# Side-chain swaps in a nanobody against a DUF3368 protein

The target is a DUF3368 domain-containing protein from Halochromatium glycolicum.

Target sequence: MRRDAIVANTGPLIALDGIGQLGLLVRLFDRVLVPKTVAEELTAKQDSQATRLPNELVTVGPTTALDPLLTEMLDPGEAGVIHTALAERLLQVLIDERKGRKLARLYGLQVFGTARLLVEAKRGGLLASVTQSMEAMRSNGYWIDDKILDWAATVAGERT

Starting nanobody, numbered sequentially along the chain: QVQLQESGGGLVQPGGSLRLSCAASGSSVSISVVGWYRQAPGKQREPVAISFPGGDTIYAEPVKGRFTISRDNAQNKVYLQMNSLKPEDTAVYYCWLLDLRRRELSWGQGTQVTVSS

Modelled complex:
Amino acid sequence: MRRDAIVANTGPLIALDGIGQLGLLVRLFDRVLVPKTVAEELTAKQDSQATRLPNELVTVGPTTALDPLLTEMLDPGEAGVIHTALAERLLQVLIDERKGRKLARLYGLQVFGTARLLVEAKRGGLLASVTQSMEAMRSNGYWIDDKILDWAATVAGERT
Amino acid sequence: QVQLQESGGGLVQPGGSLRLSCAASGSSVSISVVGWYRQAPGKQREPVAISFPGGDTIYAEPVKGRFTISRDNAQNKVYLQMNSLKPEDTAVYYCWLLDLRRRELSWGQGTQVTVSS
């Protein structure tokens, strides 16, 4: 049984939606929170393609302004993810961008990337192939480093 | 309840130095993200120096090389050594603490630093 909550950033949500796999989040985590800043970024990108959040993803807005350190260092979405995790007393965040991941770790948060999410989904029997999913994300224009793909293929047992 | 008390502010000439101190109670500095923010008249509060429990630090660009944040875990205090002070450093300086175990964020009341000839 999944018992943890996670706070999700814009990039991974777009990547998962683009392959029809947003549902993996609610199957892996008891609660999936989407900061209002992330929801706003998703809405702003809808001119050509709408990301529809499942009802199970909970949009959470800050009741106060974001921490100035976070807004000085990070894009609004990432700042919102870290702020929300801290304010809601949650441990886990879903962030793919390097600077956001590093800062989240400094705050003591556990950081998932999209690749690790897919590996966990396959381990749980929720996904047949990690590498096929990541290749589909690349085909949709989502940037994935070759080293990340190689790592995921190896740990998912999809090498060779 | 976490309480933060700043001290060490005051009036200093350009080029001078000050050392700000922040005494924490109700939480342990050793398990906390700690730091200093400042707010000049008519401006938004901005980060100055942040210290993470693992030893990493982040400094705002205008203060790099001039300011140093440090901790005294035994006395449960945080310091900001400010050297080569400039009139642009004039602000109210706030101590800030995030207890990583309790996820509790606290601000001090602030101490005035004025750099003037």

All structures and changes in binding described here are computed predictions, not laboratory measurements.

## L100F/R102S

In the binder's CDR3, L100 rests on target Y107, and R102 makes a backbone hydrogen bond to target R89. What do an aromatic ring and a small serine do here?

Result: The modelled interaction gets stronger, and this design becomes the parent sequence. F100 reaches target Y107 and G108, while S102 only grazes R89. Binder R103 moves its hydrogen bond from the backbone of target L90 to that of Y107. Removing a positive charge near target R89 may help, though neither swap is isolated.

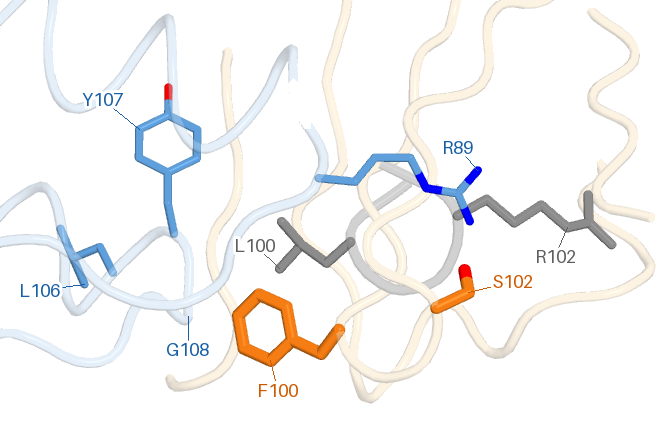
L100F/R102S beside target R89, Y107 and G108, with old side chains gray, new ones orange and target residues blue. Here and below, any dashes link polar atoms that lie close in one sampled model; the text counts only contacts that most of the models share.

## I50S/D56E

In CDR2, I50 brushes target L69 and D56 lies against target L106. How do serine and a longer acid fare?

Result: The pair is predicted to be severely damaging, and the parent sequence stays. No reliable pose emerges, but polar serine may be a poor neighbour for leucine.

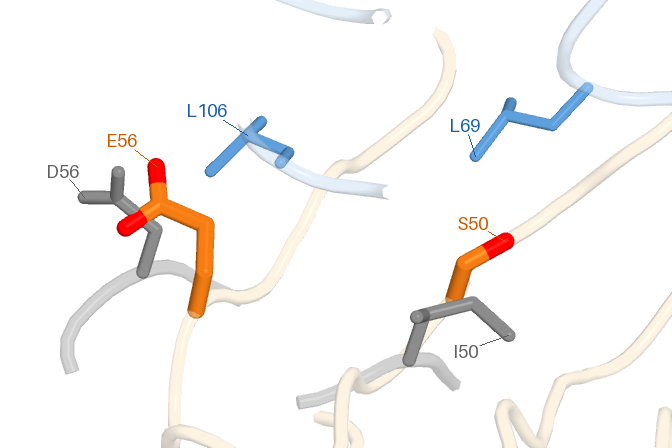
I50S/D56E with target L69 and L106.

## F52Y/I58W

CDR2's F52 sits on target L106 and Y107, and I58 on target M73. What happens when both grow?

Result: This design is expected to be a far weaker binder and is dropped. Its placement is uncertain; the added hydroxyl or the bulky indole may not fit this hydrophobic surface.

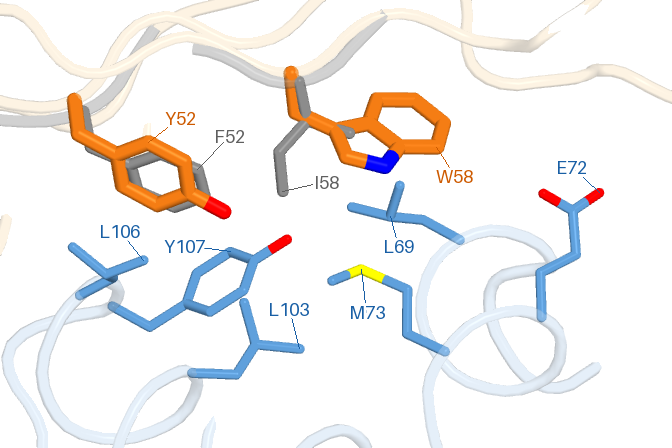
F52Y/I58W overlaid on the parent pose, near target M73, L106 and Y107.

## R103A/L105N

CDR3's R103 contacts target R89 and L91 and hydrogen-bonds to the backbone of target Y107 and G108. Binder L105 skims target L86. What follows from alanine and asparagine?

Result: The predicted effect is strongly negative, so neither swap is kept. No dependable complex is modelled, plausibly because alanine lacks arginine's reach and side-chain hydrogen bonds.

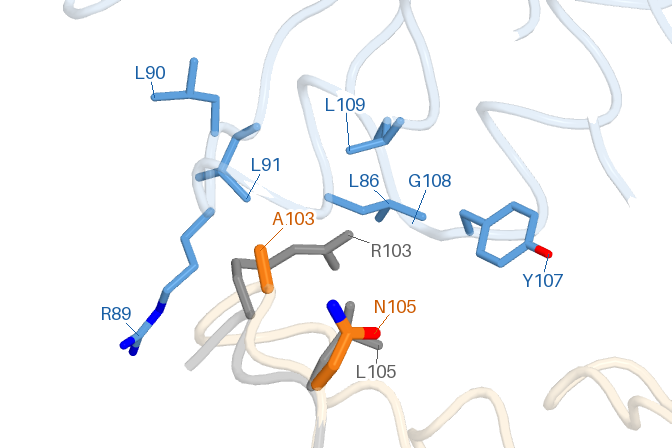
R103A/L105N overlaid on the parent pose, near target L86, R89, L91 and Y107.

## F52V/P53E

Binder F52 covers target L106 and Y107, while neighbouring P53 hardly meets L106. What if they become valine and glutamate?

Result: These swaps are predicted to diminish binding sharply and are discarded. The pose is unresolved, so lost ring packing and a reshaped CDR2 are only possible explanations.

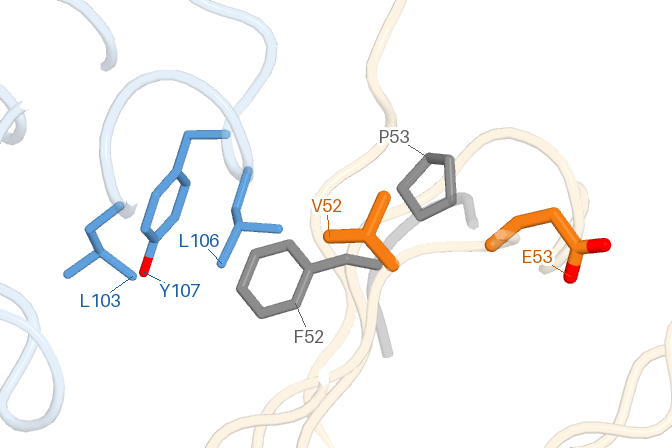
F52V/P53E with target L103, L106 and Y107.

## F52V/L105Y

Binder F52 again gives up its ring over target L106 and Y107, while L105, at the edge of target L86, acquires one. How does that trade work out?

Result: The modelled interaction gets much weaker, and the parent sequence stands. There is no trustworthy pose. The recurrence of F52V suggests that valine is too small here.

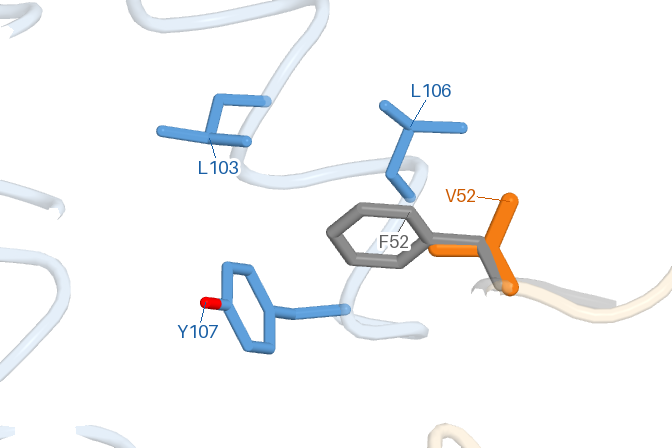
F52V overlaid on the parent pose, near target L103, L106 and Y107.

## F52Y/D56G

Binder F52 and D56 share target L106, and F52 also meets target Y107. What comes of adding a hydroxyl to one and removing the other's side chain?

Result: A much weaker binder is expected, and the design is set aside. It cannot be placed reliably. Burying the hydroxyl may be costly, or glycine may loosen CDR2.

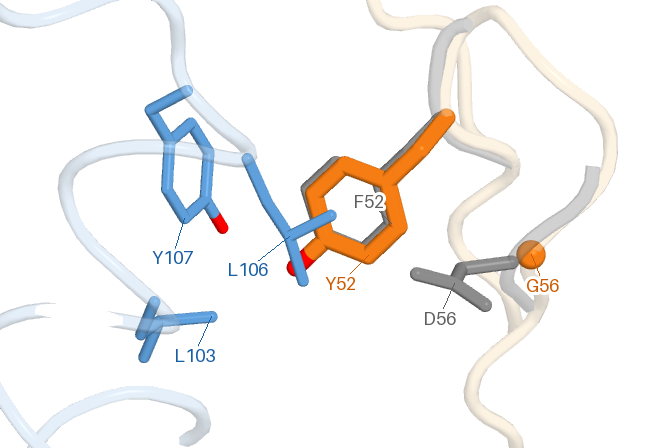
F52Y/D56G overlaid on the parent pose, near target L103, L106 and Y107.

## W96Y/F100L

In CDR3, W96 grazes target Y107, and F100 lies on target Y107 and G108. How do tyrosine and a return to leucine compare?

Result: The pair is predicted to be advantageous and enters the parent sequence. Y96 hydrogen-bonds to target D67, and L100 keeps contact with Y107. Framework Y37 and P47 regain packing on target P68 and E72, respectively. The smaller side chains may let the framework settle closer.

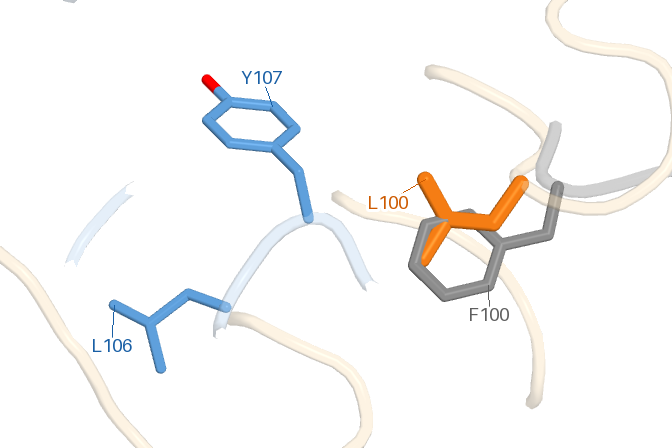
F100L near target L106 and Y107, with the previous binder overlaid on the new pose.

## L98T/S102V

CDR3's L98 presses on target Y107, and S102 now has a backbone hydrogen bond to target R89. What do two beta-branched residues change?

Result: They are predicted to be highly damaging and are not retained. V102 preserves the backbone bond, but T98 leaves target Y107 and only brushes D67. Binder P47 also loses target P68 and L69. Losing leucine's hydrophobic reach seems the likelier cause.

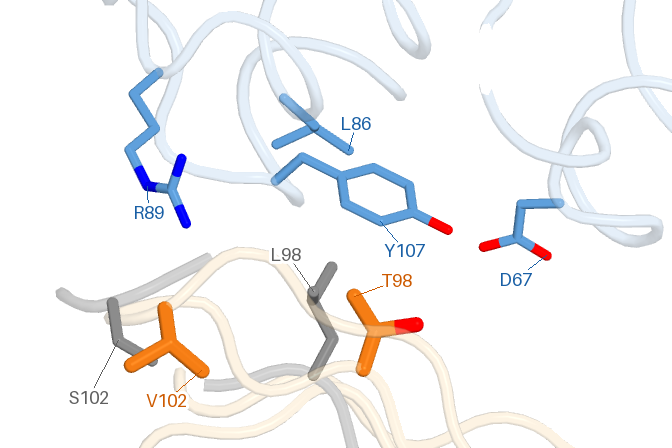
L98T/S102V with target D67, L86, R89 and Y107.

## F52S/D56G

Binder F52 contacts target L106 and Y107, with D56 also on L106. What if both shrink to very small residues?

Result: Predicted binding diminishes greatly, leaving the parent sequence unchanged. No convincing pose is found, perhaps because little remains to cover target L106.

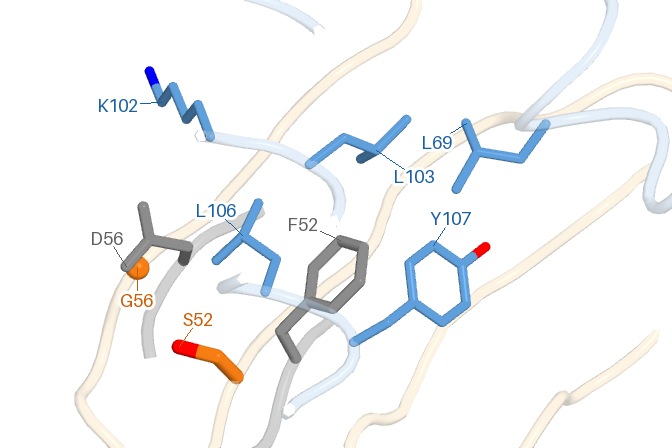
F52S/D56G with target L103, L106 and Y107.

## I50V/L105S

Binder I50 now leans on target L69, while L105 has no consistent partner. What is the effect of trimming both?

Result: The swaps are predicted to boost binding, giving a new parent sequence. V50 still meets target L69, now joined by binder I58. Binder L98 gains target L86 and Y37 gains packing on target D67, although Y96 loses its hydrogen bond. Valine may allow a closer fit, and serine may remove needless hydrophobic surface.

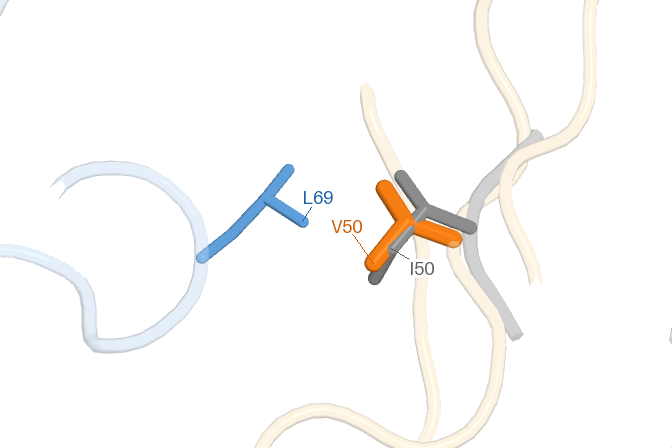
I50V with target L69.

## I58K/E104F

CDR2's I58 spans target L69 and M73, and CDR3's E104 lightly touches target R89. How do lysine and phenylalanine fare?

Result: The predicted effect is negative, and the design is dropped. K58 keeps target M73 but loses L69 and approaches target K102, while F104 remains marginal. Charge repulsion and lost packing probably contribute.

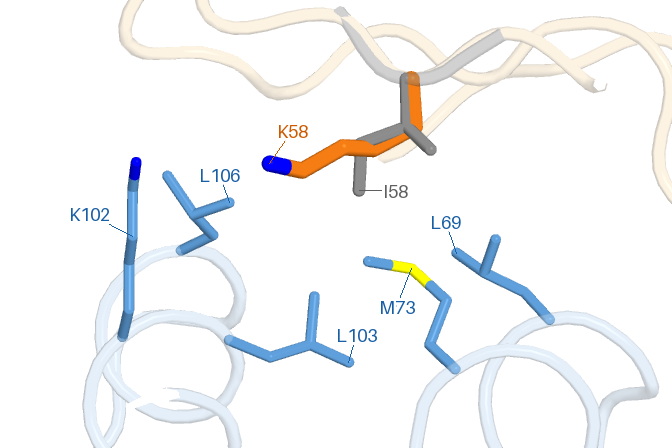
I58K with target L69, M73 and K102.

## L100F/R103K

Binder L100 touches target Y107. Binder R103 now lies along target L86 and R89 and hydrogen-bonds to the backbone of target A85 and L90. What happens with a ring and a different cation?

Result: The modelled interaction gets weaker, so the parent sequence stays. F100 adds target G108, but K103 retains only packing on R89. Charge alone apparently cannot replace arginine's guanidinium, which can donate several hydrogen bonds across a broad, flat group.

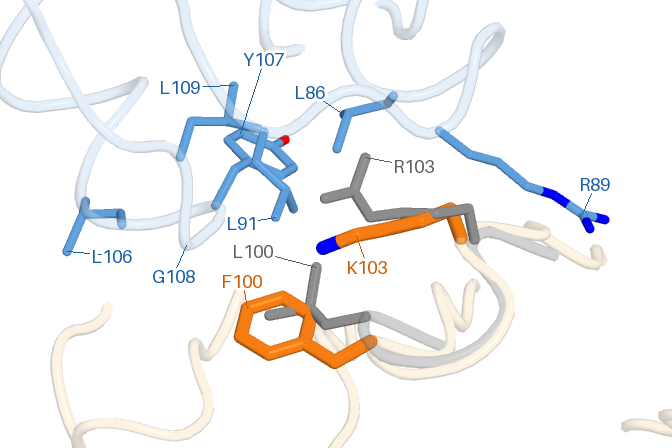
L100F/R103K with target L86, R89, Y107 and G108.

## I58M/R103W

Binder I58 contacts target L69 and M73, while R103 bonds to the backbone of target A85 and L90. What do methionine and tryptophan bring?

Result: This design is expected to be a far weaker binder and is not kept. M58 holds only target M73. W103 spreads over target L86, R89, L91 and L109 without the backbone bonds, suggesting that broader packing does not compensate for them.

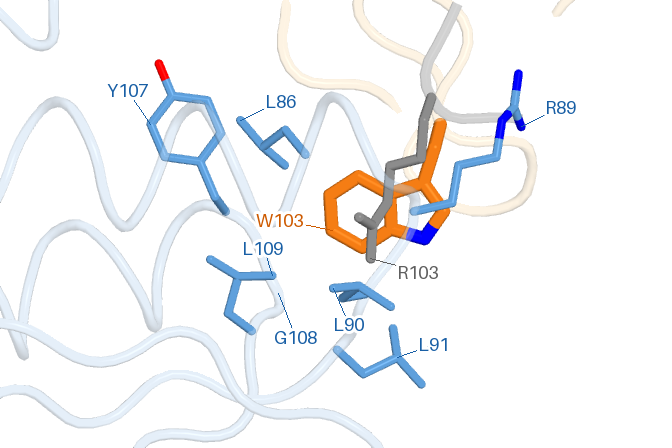
R103W with target L86, R89, L91 and L109.

## L98I/R103I

Binder L98 sits against target L86 and Y107, and R103 against target L86 and R89, bonded to the nearby backbone. What if both become isoleucine?

Result: The predicted effect is heavily negative, and both swaps are discarded. I98 has no lasting contact, while I103 packs without hydrogen bonds. Like threonine earlier, isoleucine at 98 branches near the backbone and may lack the shape to reach target Y107.

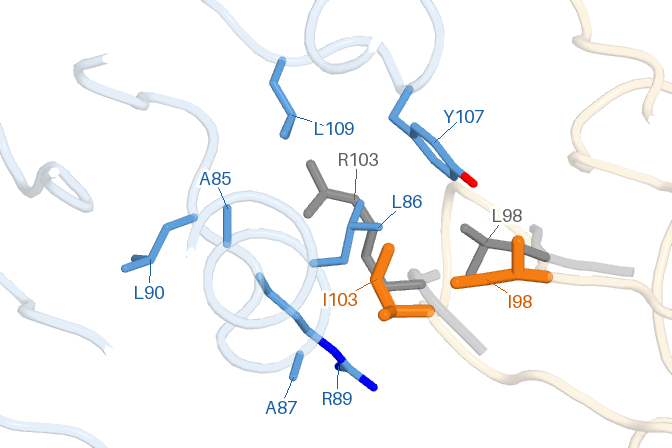
L98I/R103I with target A85, L86, R89, L90 and Y107.

## V50I/R103L

Binder V50 touches target L69, and R103 bridges the backbone of target A85 and L90. How does restoring isoleucine combine with leucine at 103?

Result: The combination is predicted to diminish binding greatly, and the parent sequence remains. I50 keeps target L69, but L103 contacts only R89. The missing backbone bonds are again the likely cost.

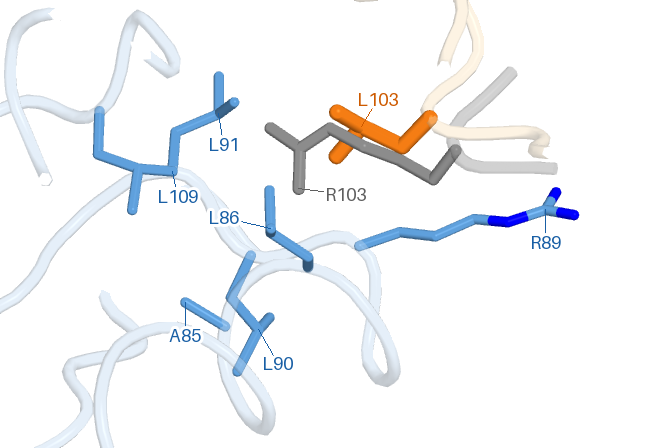
R103L with target A85, L86, R89 and L90.

## V50L/S102E

Binder V50 rests on target L69, and S102 uses its backbone to bond to target R89. What do leucine and an acid do?

Result: A weaker binder is expected, so neither swap carries forward. Both contacts persist, and binder E104 gains a salt bridge to target R89. However, binder I58, L98 and W107 lose target L69, L86 and P68, respectively. The larger leucine may nudge the surfaces apart.

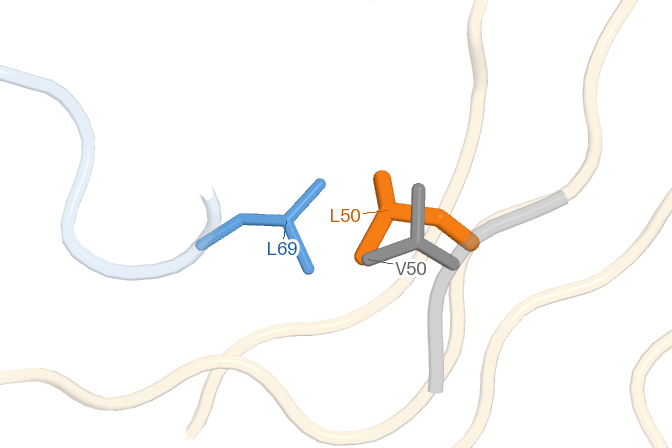
V50L with target L69.

## S102A/R103V

Binder S102 bonds to target R89, while R103 contacts target L86 and R89 and the backbone of A85 and L90. How do two small nonpolar residues compare?

Result: The modelled interaction gets far weaker, and the parent sequence is retained. A102 keeps the backbone bond, but V103 touches only target L86. Valine's short reach and lack of side-chain donors probably explain much of the loss.

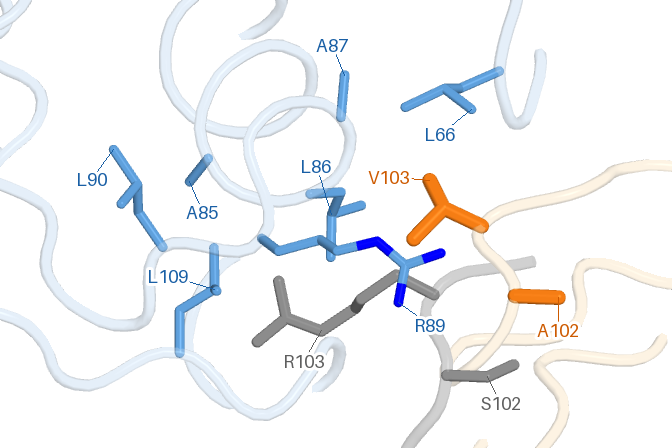
S102A/R103V with target A85, L86, R89 and L90.

## I50V/W96Y/R102S/L105S

The best design overall carries these four swaps. Its interface is modelled with confidence, and it is expected to be a far stronger binder than the starting nanobody.

Final sequence: QVQLQESGGGLVQPGGSLRLSCAASGSSVSISVVGWYRQAPGKQREPVAVSFPGGDTIYAEPVKGRFTISRDNAQNKVYLQMNSLKPEDTAVYYCYLLDLRSRESSWGQGTQVTVSS

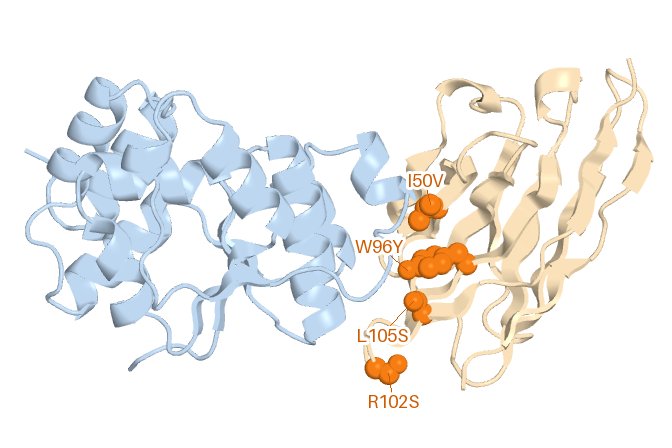
The final complex, with the target pale blue, the binder pale orange and the I50V/W96Y/R102S/L105S side chains as orange spheres.

## What this target wants

Because the swaps come in pairs, preferences at single positions are inferences. The predictions favor closely fitted hydrophobic side chains. Binder Y37, P47, V50, I58 and W107 cover the target patch formed by P68, L69 and M73, with Y37 also hydrogen-bonding to target D67. Binder V33, F52, L98 and L100 surround target Y107, with F52 extending to target L106 and L98 to target L86.

They also favor arginine at binder position 103, where it both packs and bonds to the target backbone. Position 102 bonds through its own backbone, and serine suits it. Tyrosine at 96 and serine at 105 accompany predicted gains without making steady contacts in the final complex.

The predictions argue against replacing binder F52 or R103, even with close relatives, and against beta-branched residues at 98, serine or leucine at 50, and a positive charge at 58 near target K102.